A nanobody against a DUF2218 domain-containing protein

An exposed tryptophan lay beside a tyrosine on the strands of the target, a DUF2218 domain-containing protein, forming an aromatic patch bordered by charged side chains. All structures and outcomes described here were computed predictions for the interface, not measurements.

Target sequence: MQIATSCFETLKAISYLKKFCRHFAHKLPTKFDHTGGYVDFPFGDCWLRIKGNVITIRLEAETSDSLAKMEGVVGSHMERFAFRDEVKLSWVRQ

Starting nanobody: EVQLQASGGGLVQPGGSLRLSCAASGIVSRIIFMSWYRQAPGKQREVVATIFRDGFTLYQDSVEGRFTISRDMAKNTVYLQMNSLKPEDTAVYFCNAYVGRGLRKDYWGQGTQVTVSS

Residues are numbered sequentially along each chain, not by an antibody scheme. At the start, the binder's CDR1 and CDR2 covered the target's aromatic pair, W47 and Y38, and the stretch from K31 to G36, while CDR3 reached target P29 and D40. Each candidate was made from the parent, meaning the best design so far, and compared with it.

1. D54G/L58G/Y98F altered three binder contacts. In CDR2, D54 had touched target W47 and formed a salt bridge with R49, and L58 had rested on target K31, F32 and D33. In CDR3, Y98 had met target P29 and hydrogen-bonded to D40. The call for this candidate was that predicted binding fell sharply. No reliable pose emerged, so the loss could not be apportioned among the missing charge, leucine side chain and hydroxyl.

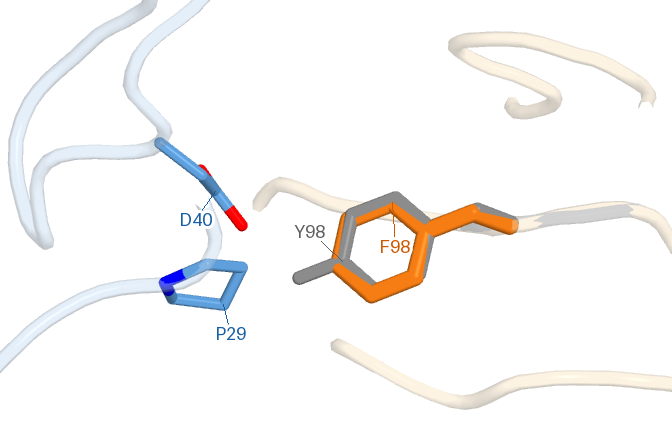
Binder Y98F is laid onto the parent's pose near target P29 and D40, with the old side chain gray, the new one orange and target residues blue. Each close-up shows one of several predicted models, with close polar atoms joined by dashes; the discussion ignores those that don't recur across predictions.

2. L58V alone shortened the CDR2 leucine that lay against target K31, F32 and D33. According to the structural model, the swap decreased binding. The valine's contacts were uncertain, but since it is also hydrophobic, leucine's reach or shape probably mattered beyond its greasiness.

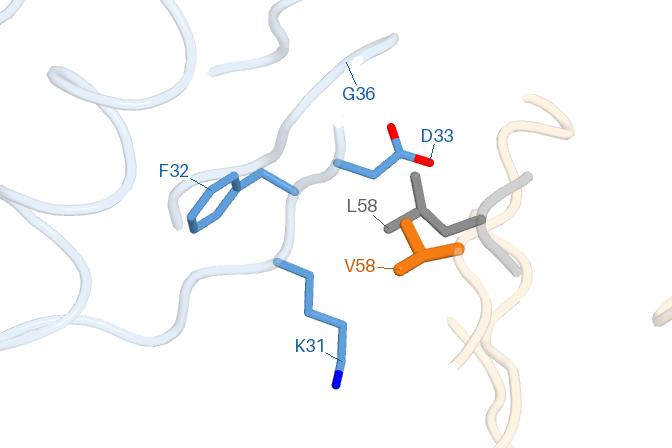
Binder L58V is shown with target K31, F32, D33 and G36.

3. F56L/Y98W/R104P changed CDR2 F56, which had leaned on target T35, G36 and R49, and two CDR3 residues that shared target P29 and D40. Binder R104 had held that aspartate by both its backbone and its charge. The modeled complex suggested looser binding than the parent's. Its geometry was unsettled, although proline could not have supplied arginine's polar bonds, one plausible cost among several.

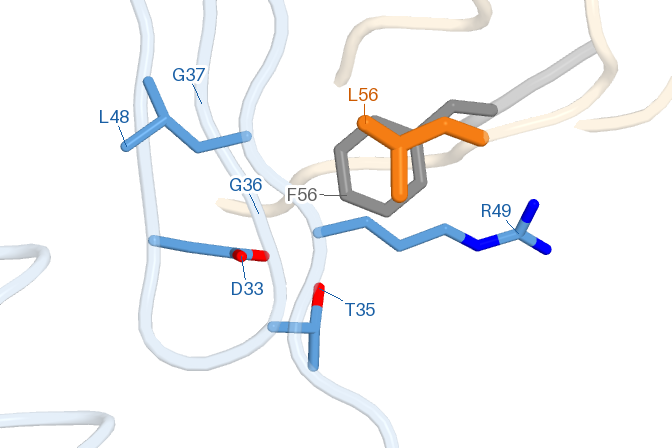
Binder F56L is shown with target D33, T35, G36, G37, L48 and R49.

4. D54Y put an aromatic ring in place of the CDR2 aspartate that touched target W47 and paired with R49. The sequence containing it was predicted to bind about as tightly as the parent, which was retained. The tyrosine lay against target W47, R58 and E60 and hydrogen-bonded to E60, while binder F56 gained target G37. These contacts apparently just repaid the lost salt bridge.

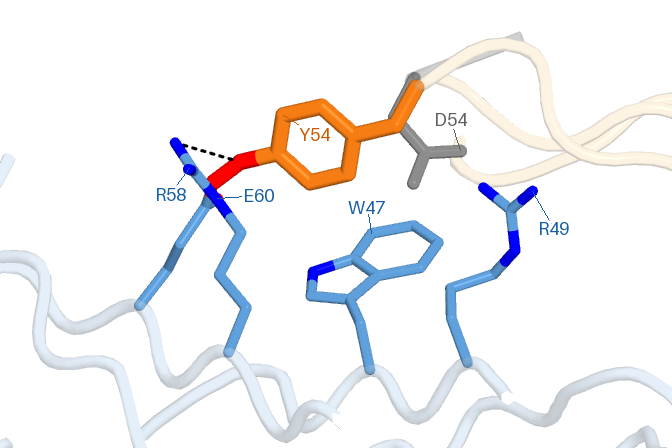
Binder D54Y is shown with target W47, R49, R58 and E60.

5. F52D/R53E/D54Y rewrote three consecutive CDR2 residues, all touching target W47. Binder F52 had also covered target K31 and Y38, R53 had paired with target D45 and E60, and D54 with target R49. If these swaps were made, binding was expected to be poorer. No dependable pose was found. As D54Y alone had been neutral, suspicion fell on the new acids, one facing aromatic rings and the other facing like charges.

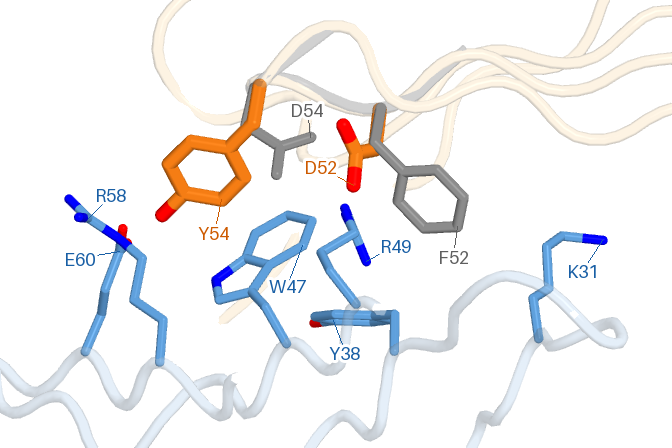
Binder F52D and D54Y are laid onto the parent's pose near target K31, Y38, W47, R49, R58 and E60.

6. F33V replaced the CDR1 ring that rested on target K31 and Y38. Here the call was a steep drop in predicted binding. The complex was too uncertain to show why, but valine branches close to the backbone and may have fitted this position badly.

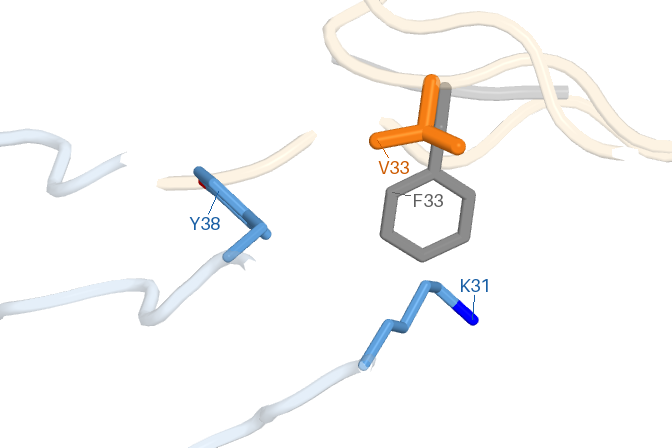
Binder F33V is shown with target K31 and Y38.

7. I32A/F52Y/L58T trimmed CDR1 I32, which touched target Y38 and W47, added a hydroxyl to binder F52 over the same rings and K31, and replaced the leucine on target K31, F32 and D33. According to the model, the combination decreased binding. New contacts could not be assigned. Threonine resembles the valine already tried at 58, making it a reasonable but unproven suspect.

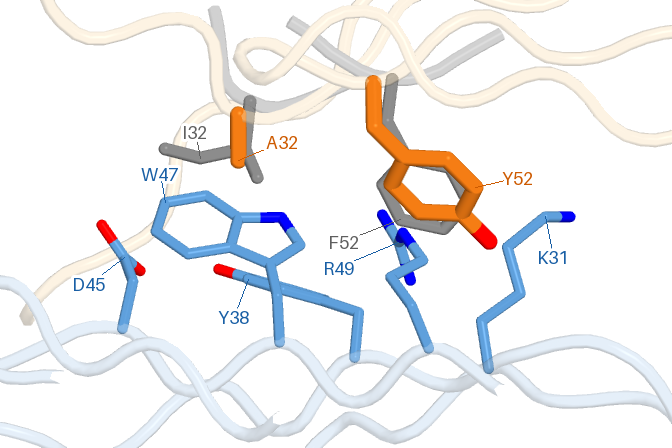
Binder F52Y and I32A are shown with target K31, Y38, D45, W47 and R49.

8. F56T/L58D made two hydrophobic CDR2 residues small and polar. Binder F56 had covered target T35, G36 and R49, and L58 had covered target K31 through D33. The modeled complex suggested much looser binding than the parent's, without settling on a pose. Lost nonpolar surface and an acid placed near target D33 could both have contributed.

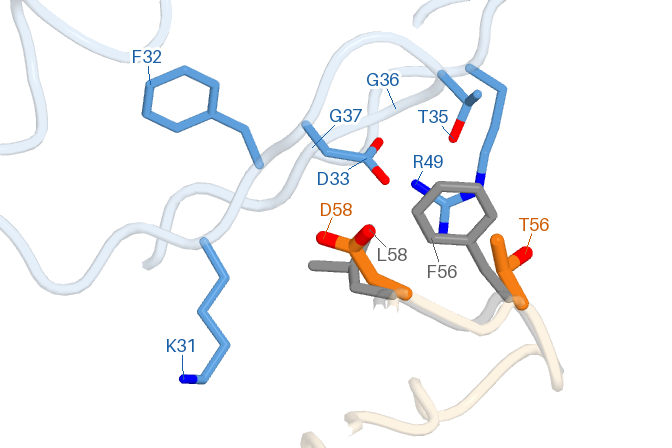
Binder L58D and F56T are laid onto the parent's pose near target K31, F32, D33, T35, G36, G37 and R49.

9. F33I/L58N changed two binder residues that met at target K31, the phenylalanine also touching target Y38 and the leucine target F32 and D33. The sequence containing both swaps was predicted to bind far more loosely. Its contacts were unresolved, but the result echoed the earlier single swaps, again putting a beta-branched residue at 33 and removing leucine from 58.

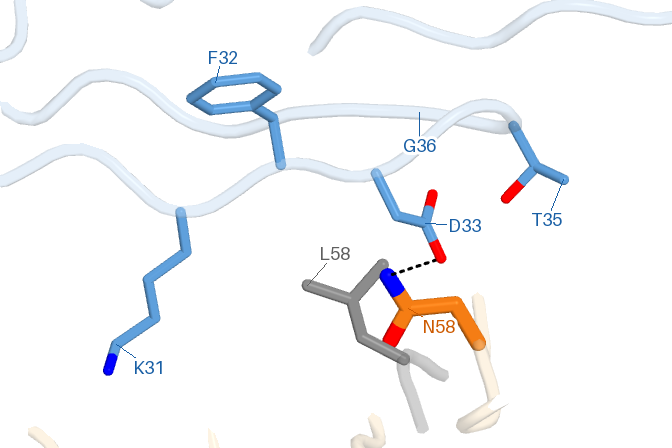
Binder L58N is shown with target K31, F32, D33, T35 and G36.

10. I32T placed a smaller, more polar residue in CDR1, where isoleucine had touched target Y38 and W47. If this swap was made, binding was expected to be better, and the candidate became the parent. Threonine kept the contact with Y38, and hydrogen bonds appeared elsewhere: binder Y37 to target K31, the backbone of binder Y59 to target D33, and binder E64 to target H34. Binder T50, R53 and D54 lost contact with target K31, E60 and W47, respectively. The smaller side chain may have let the nanobody settle differently and bring its framework into play.

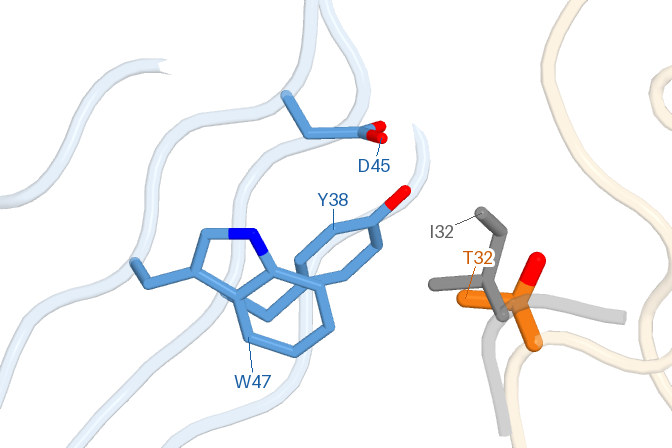
Binder I32T is shown with target Y38, D45 and W47.

11. F56Y/L58R/R104I added a hydroxyl to the binder ring on target T35, G36 and R49, put a charge where leucine now touched target K31 through D33 and G36, and removed the arginine at target P29 and D40. The call was that predicted binding went far down. With no trustworthy pose, the likeliest explanations were disrupted packing at 58 and the forfeited salt bridge to target D40.

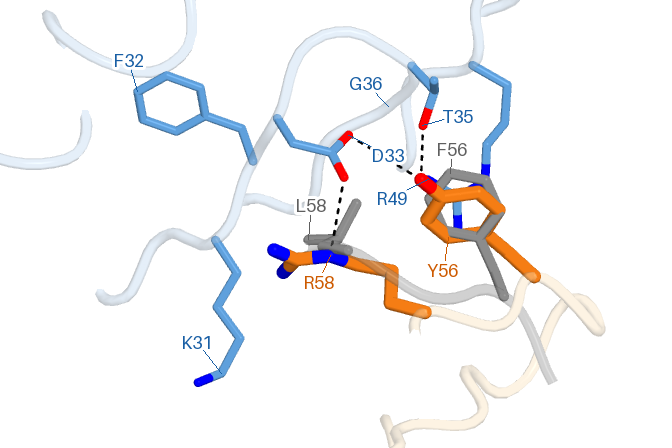
Binder F56Y and L58R are shown with target K31, F32, D33, T35, G36 and R49.

12. L58Y/R104Y substituted tyrosines for the CDR2 leucine on target K31 through D33 and G36, and for the CDR3 arginine on target P29 and D40. According to the structural model, binding decreased greatly. Neither ring could be placed with confidence. The first may have been too bulky, and the second lacked a positive charge to offer target D40.

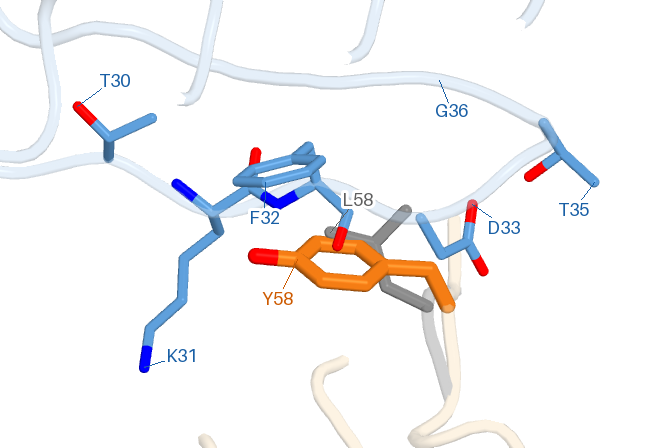
Binder L58Y is laid onto the parent's pose near target T30, K31, F32, D33, T35 and G36.

13. S35G/Y98K changed a CDR1 serine that only grazed target K31 and the CDR3 tyrosine that engaged target P29 and D40. The modeled complex suggested much looser binding than the parent's, and its arrangement was unclear. Lysine could in principle pair with the aspartate, but it has no flat face to lay against proline. An effect of the glycine could not be excluded.

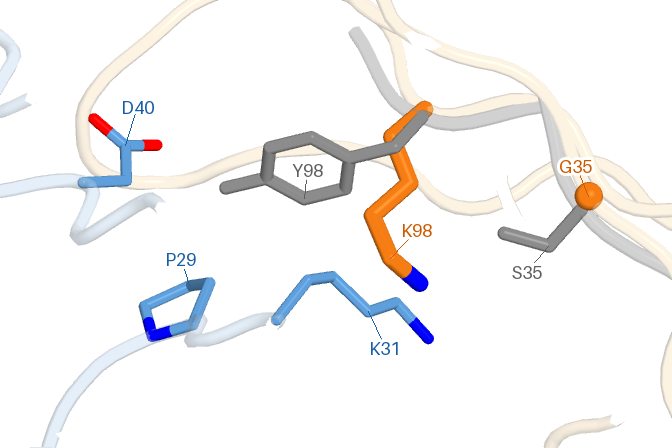
Binder Y98K and S35G are laid onto the parent's pose near target P29, K31 and D40.

14. T32G/Y98M/G100A removed the CDR1 side chain on target Y38, replaced the tyrosine at target P29 and D40, and added a methyl to a CDR3 glycine that brushed D40. This sequence was predicted to bind far more loosely, with no well-defined pose. It shared the loss of binder Y98 with the previous candidate, hinting that the tyrosine mattered, though exchanging glycines could also have reshaped either loop.

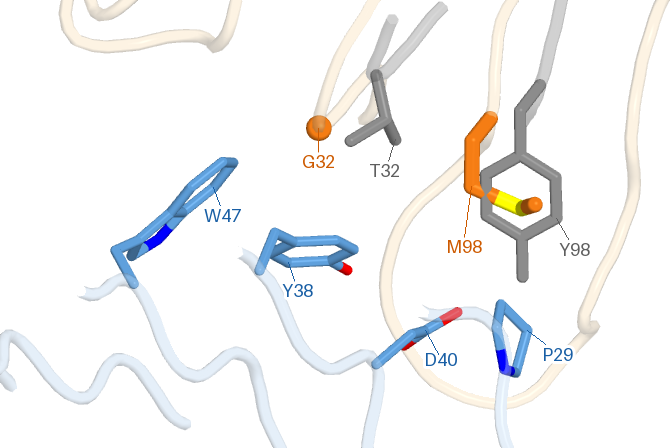
Binder Y98M and T32G are shown with target P29, Y38, D40 and W47.

15. F33G/F56H removed the CDR1 ring on target K31 and Y38 and put a polar ring in CDR2, where phenylalanine had met target T35, G36 and R49. If both swaps were made, binding was expected to be far better, and this candidate became the parent. Binder G33 made no lasting contact, while H56 lay against target T35 and R49 and hydrogen-bonded to T35. Binder T50 regained target K31, R53 recovered its salt bridge to target E60, and Y98 reached target Y38. Histidine's hydrogen bond and the room left by glycine were both plausible causes, but neither swap was tested alone.

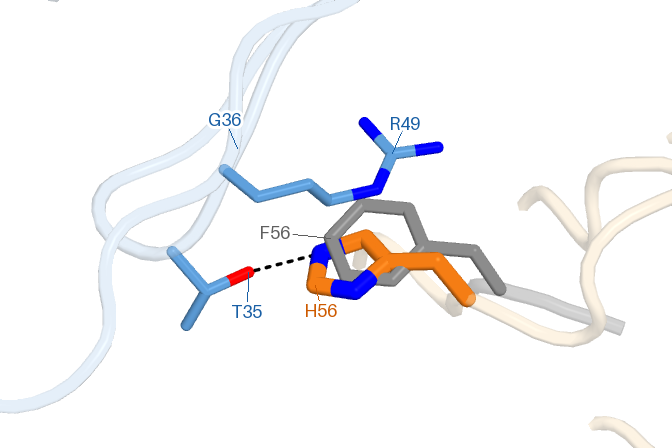
Binder F56H is shown with target T35, G36 and R49.

16. G33Y/F52L/T57P put a ring at the CDR1 position that lacked a steady contact, shrank the CDR2 residue on target Y38 and W47, and replaced a CDR2 threonine that skimmed target D33 and T35. The call was that predicted binding rose, and all three swaps passed into the parent. Binder Y33 rested on target K31 and Y38, while Y98 let go of target Y38. Leucine kept both aromatic contacts, and proline remained peripheral. Refilling position 33 or stiffening CDR2 may have helped, but the contributions were inseparable.

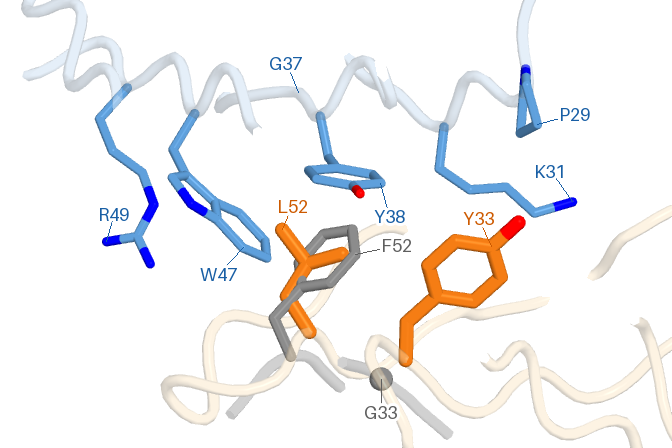
Binder F52L and G33Y are shown with target P29, K31, G37, Y38, W47 and R49.

17. L58M exchanged the CDR2 leucine on target K31, F32, D33 and G36 for a longer, unbranched side chain. According to the structural model, binding decreased greatly. Methionine kept all those neighbors and added target G37, so the contacts did not explain the loss. Leucine's more compact, less flexible shape may simply have fitted better.

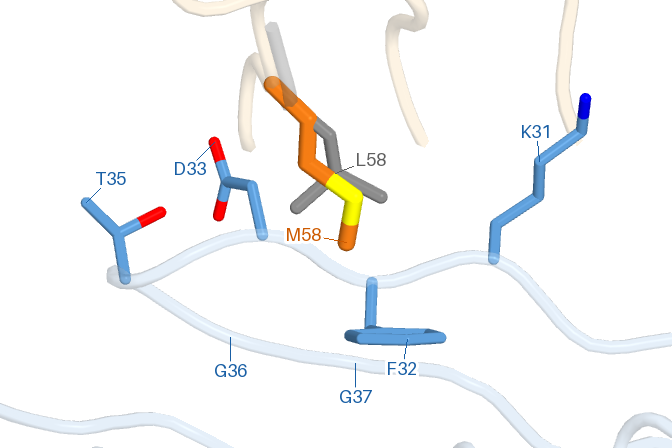
Binder L58M is shown with target K31, F32, D33, T35, G36 and G37.

18. T32I/L52F/H56F restored three starting residues. In the parent, T32 and L52 both touched target Y38 and W47, and H56 hydrogen-bonded to target T35 and R49. The modeled complex suggested much looser binding than the parent's. Binder I32 and F52 still covered the aromatic pair, with F52 adding target K31, and F56 met target T35, G36 and R49 without hydrogen bonds. Binder R101 gained target G44, while R53 lost target W47. The missing polar bonds and the added bulk were both possible causes.

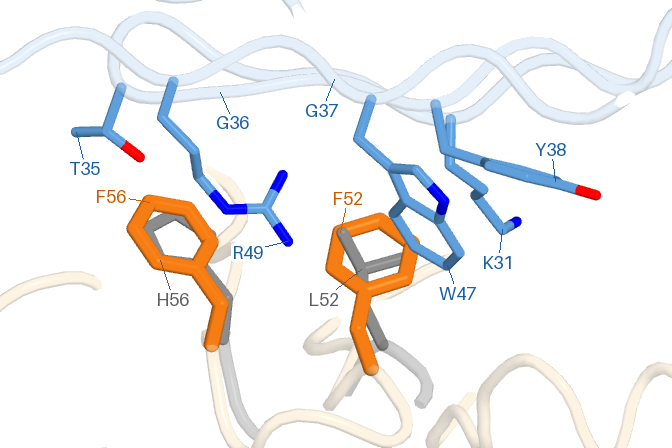
Binder L52F and H56F are shown with target K31, T35, G36, G37, Y38, W47 and R49.

The best design was candidate 16, which carried I32T/F33Y/F52L/F56H/T57P relative to the start. It was predicted to bind far better than the starting nanobody, through a confidently modeled interface.

Final sequence: EVQLQASGGGLVQPGGSLRLSCAASGIVSRITYMSWYRQAPGKQREVVATILRDGHPLYQDSVEGRFTISRDMAKNTVYLQMNSLKPEDTAVYFCNAYVGRGLRKDYWGQGTQVTVSS

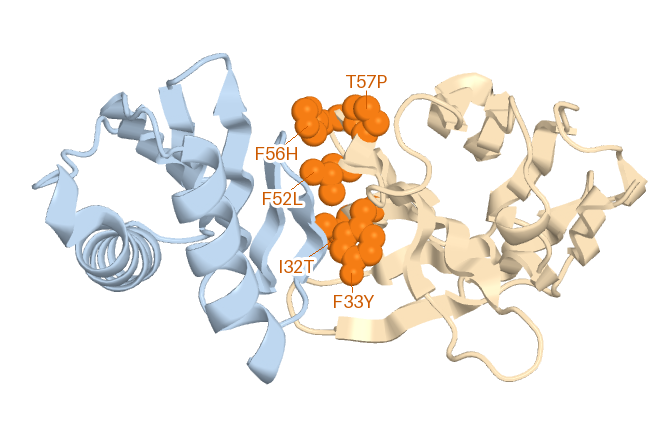
The whole final complex is shown with the target pale blue, the binder pale orange and the side chains that differ from the start as orange spheres.

The predictions favored modest side chains over target Y38 and W47, namely threonine at binder 32 and leucine at 52, though only the threonine's benefit was isolated. At binder 56 they favored histidine, which could hydrogen-bond to target T35 and R49. Binder 33 held glycine or tyrosine in improved candidates, whereas valine and isoleucine appeared only in much poorer ones. The clearest preference was for leucine at 58, against target K31 through D33 and G36: every candidate that replaced it lost ground, even with valine or methionine as the only swap.

Around this core, the favored design met the target's charges with polar partners. Binder R53 paired with target D45 and E60, R101 with target E62, and D54 with target R49, although tyrosine had served comparably at 54. Binder Y98 and R104 held target D40, while framework Y37 and E64 and the backbone of Y59 hydrogen-bonded to target K31, H34 and D33, respectively. On the evidence of combined swaps, the predictions argued against acids at binder 52 and 53 and against giving up Y98 or R104.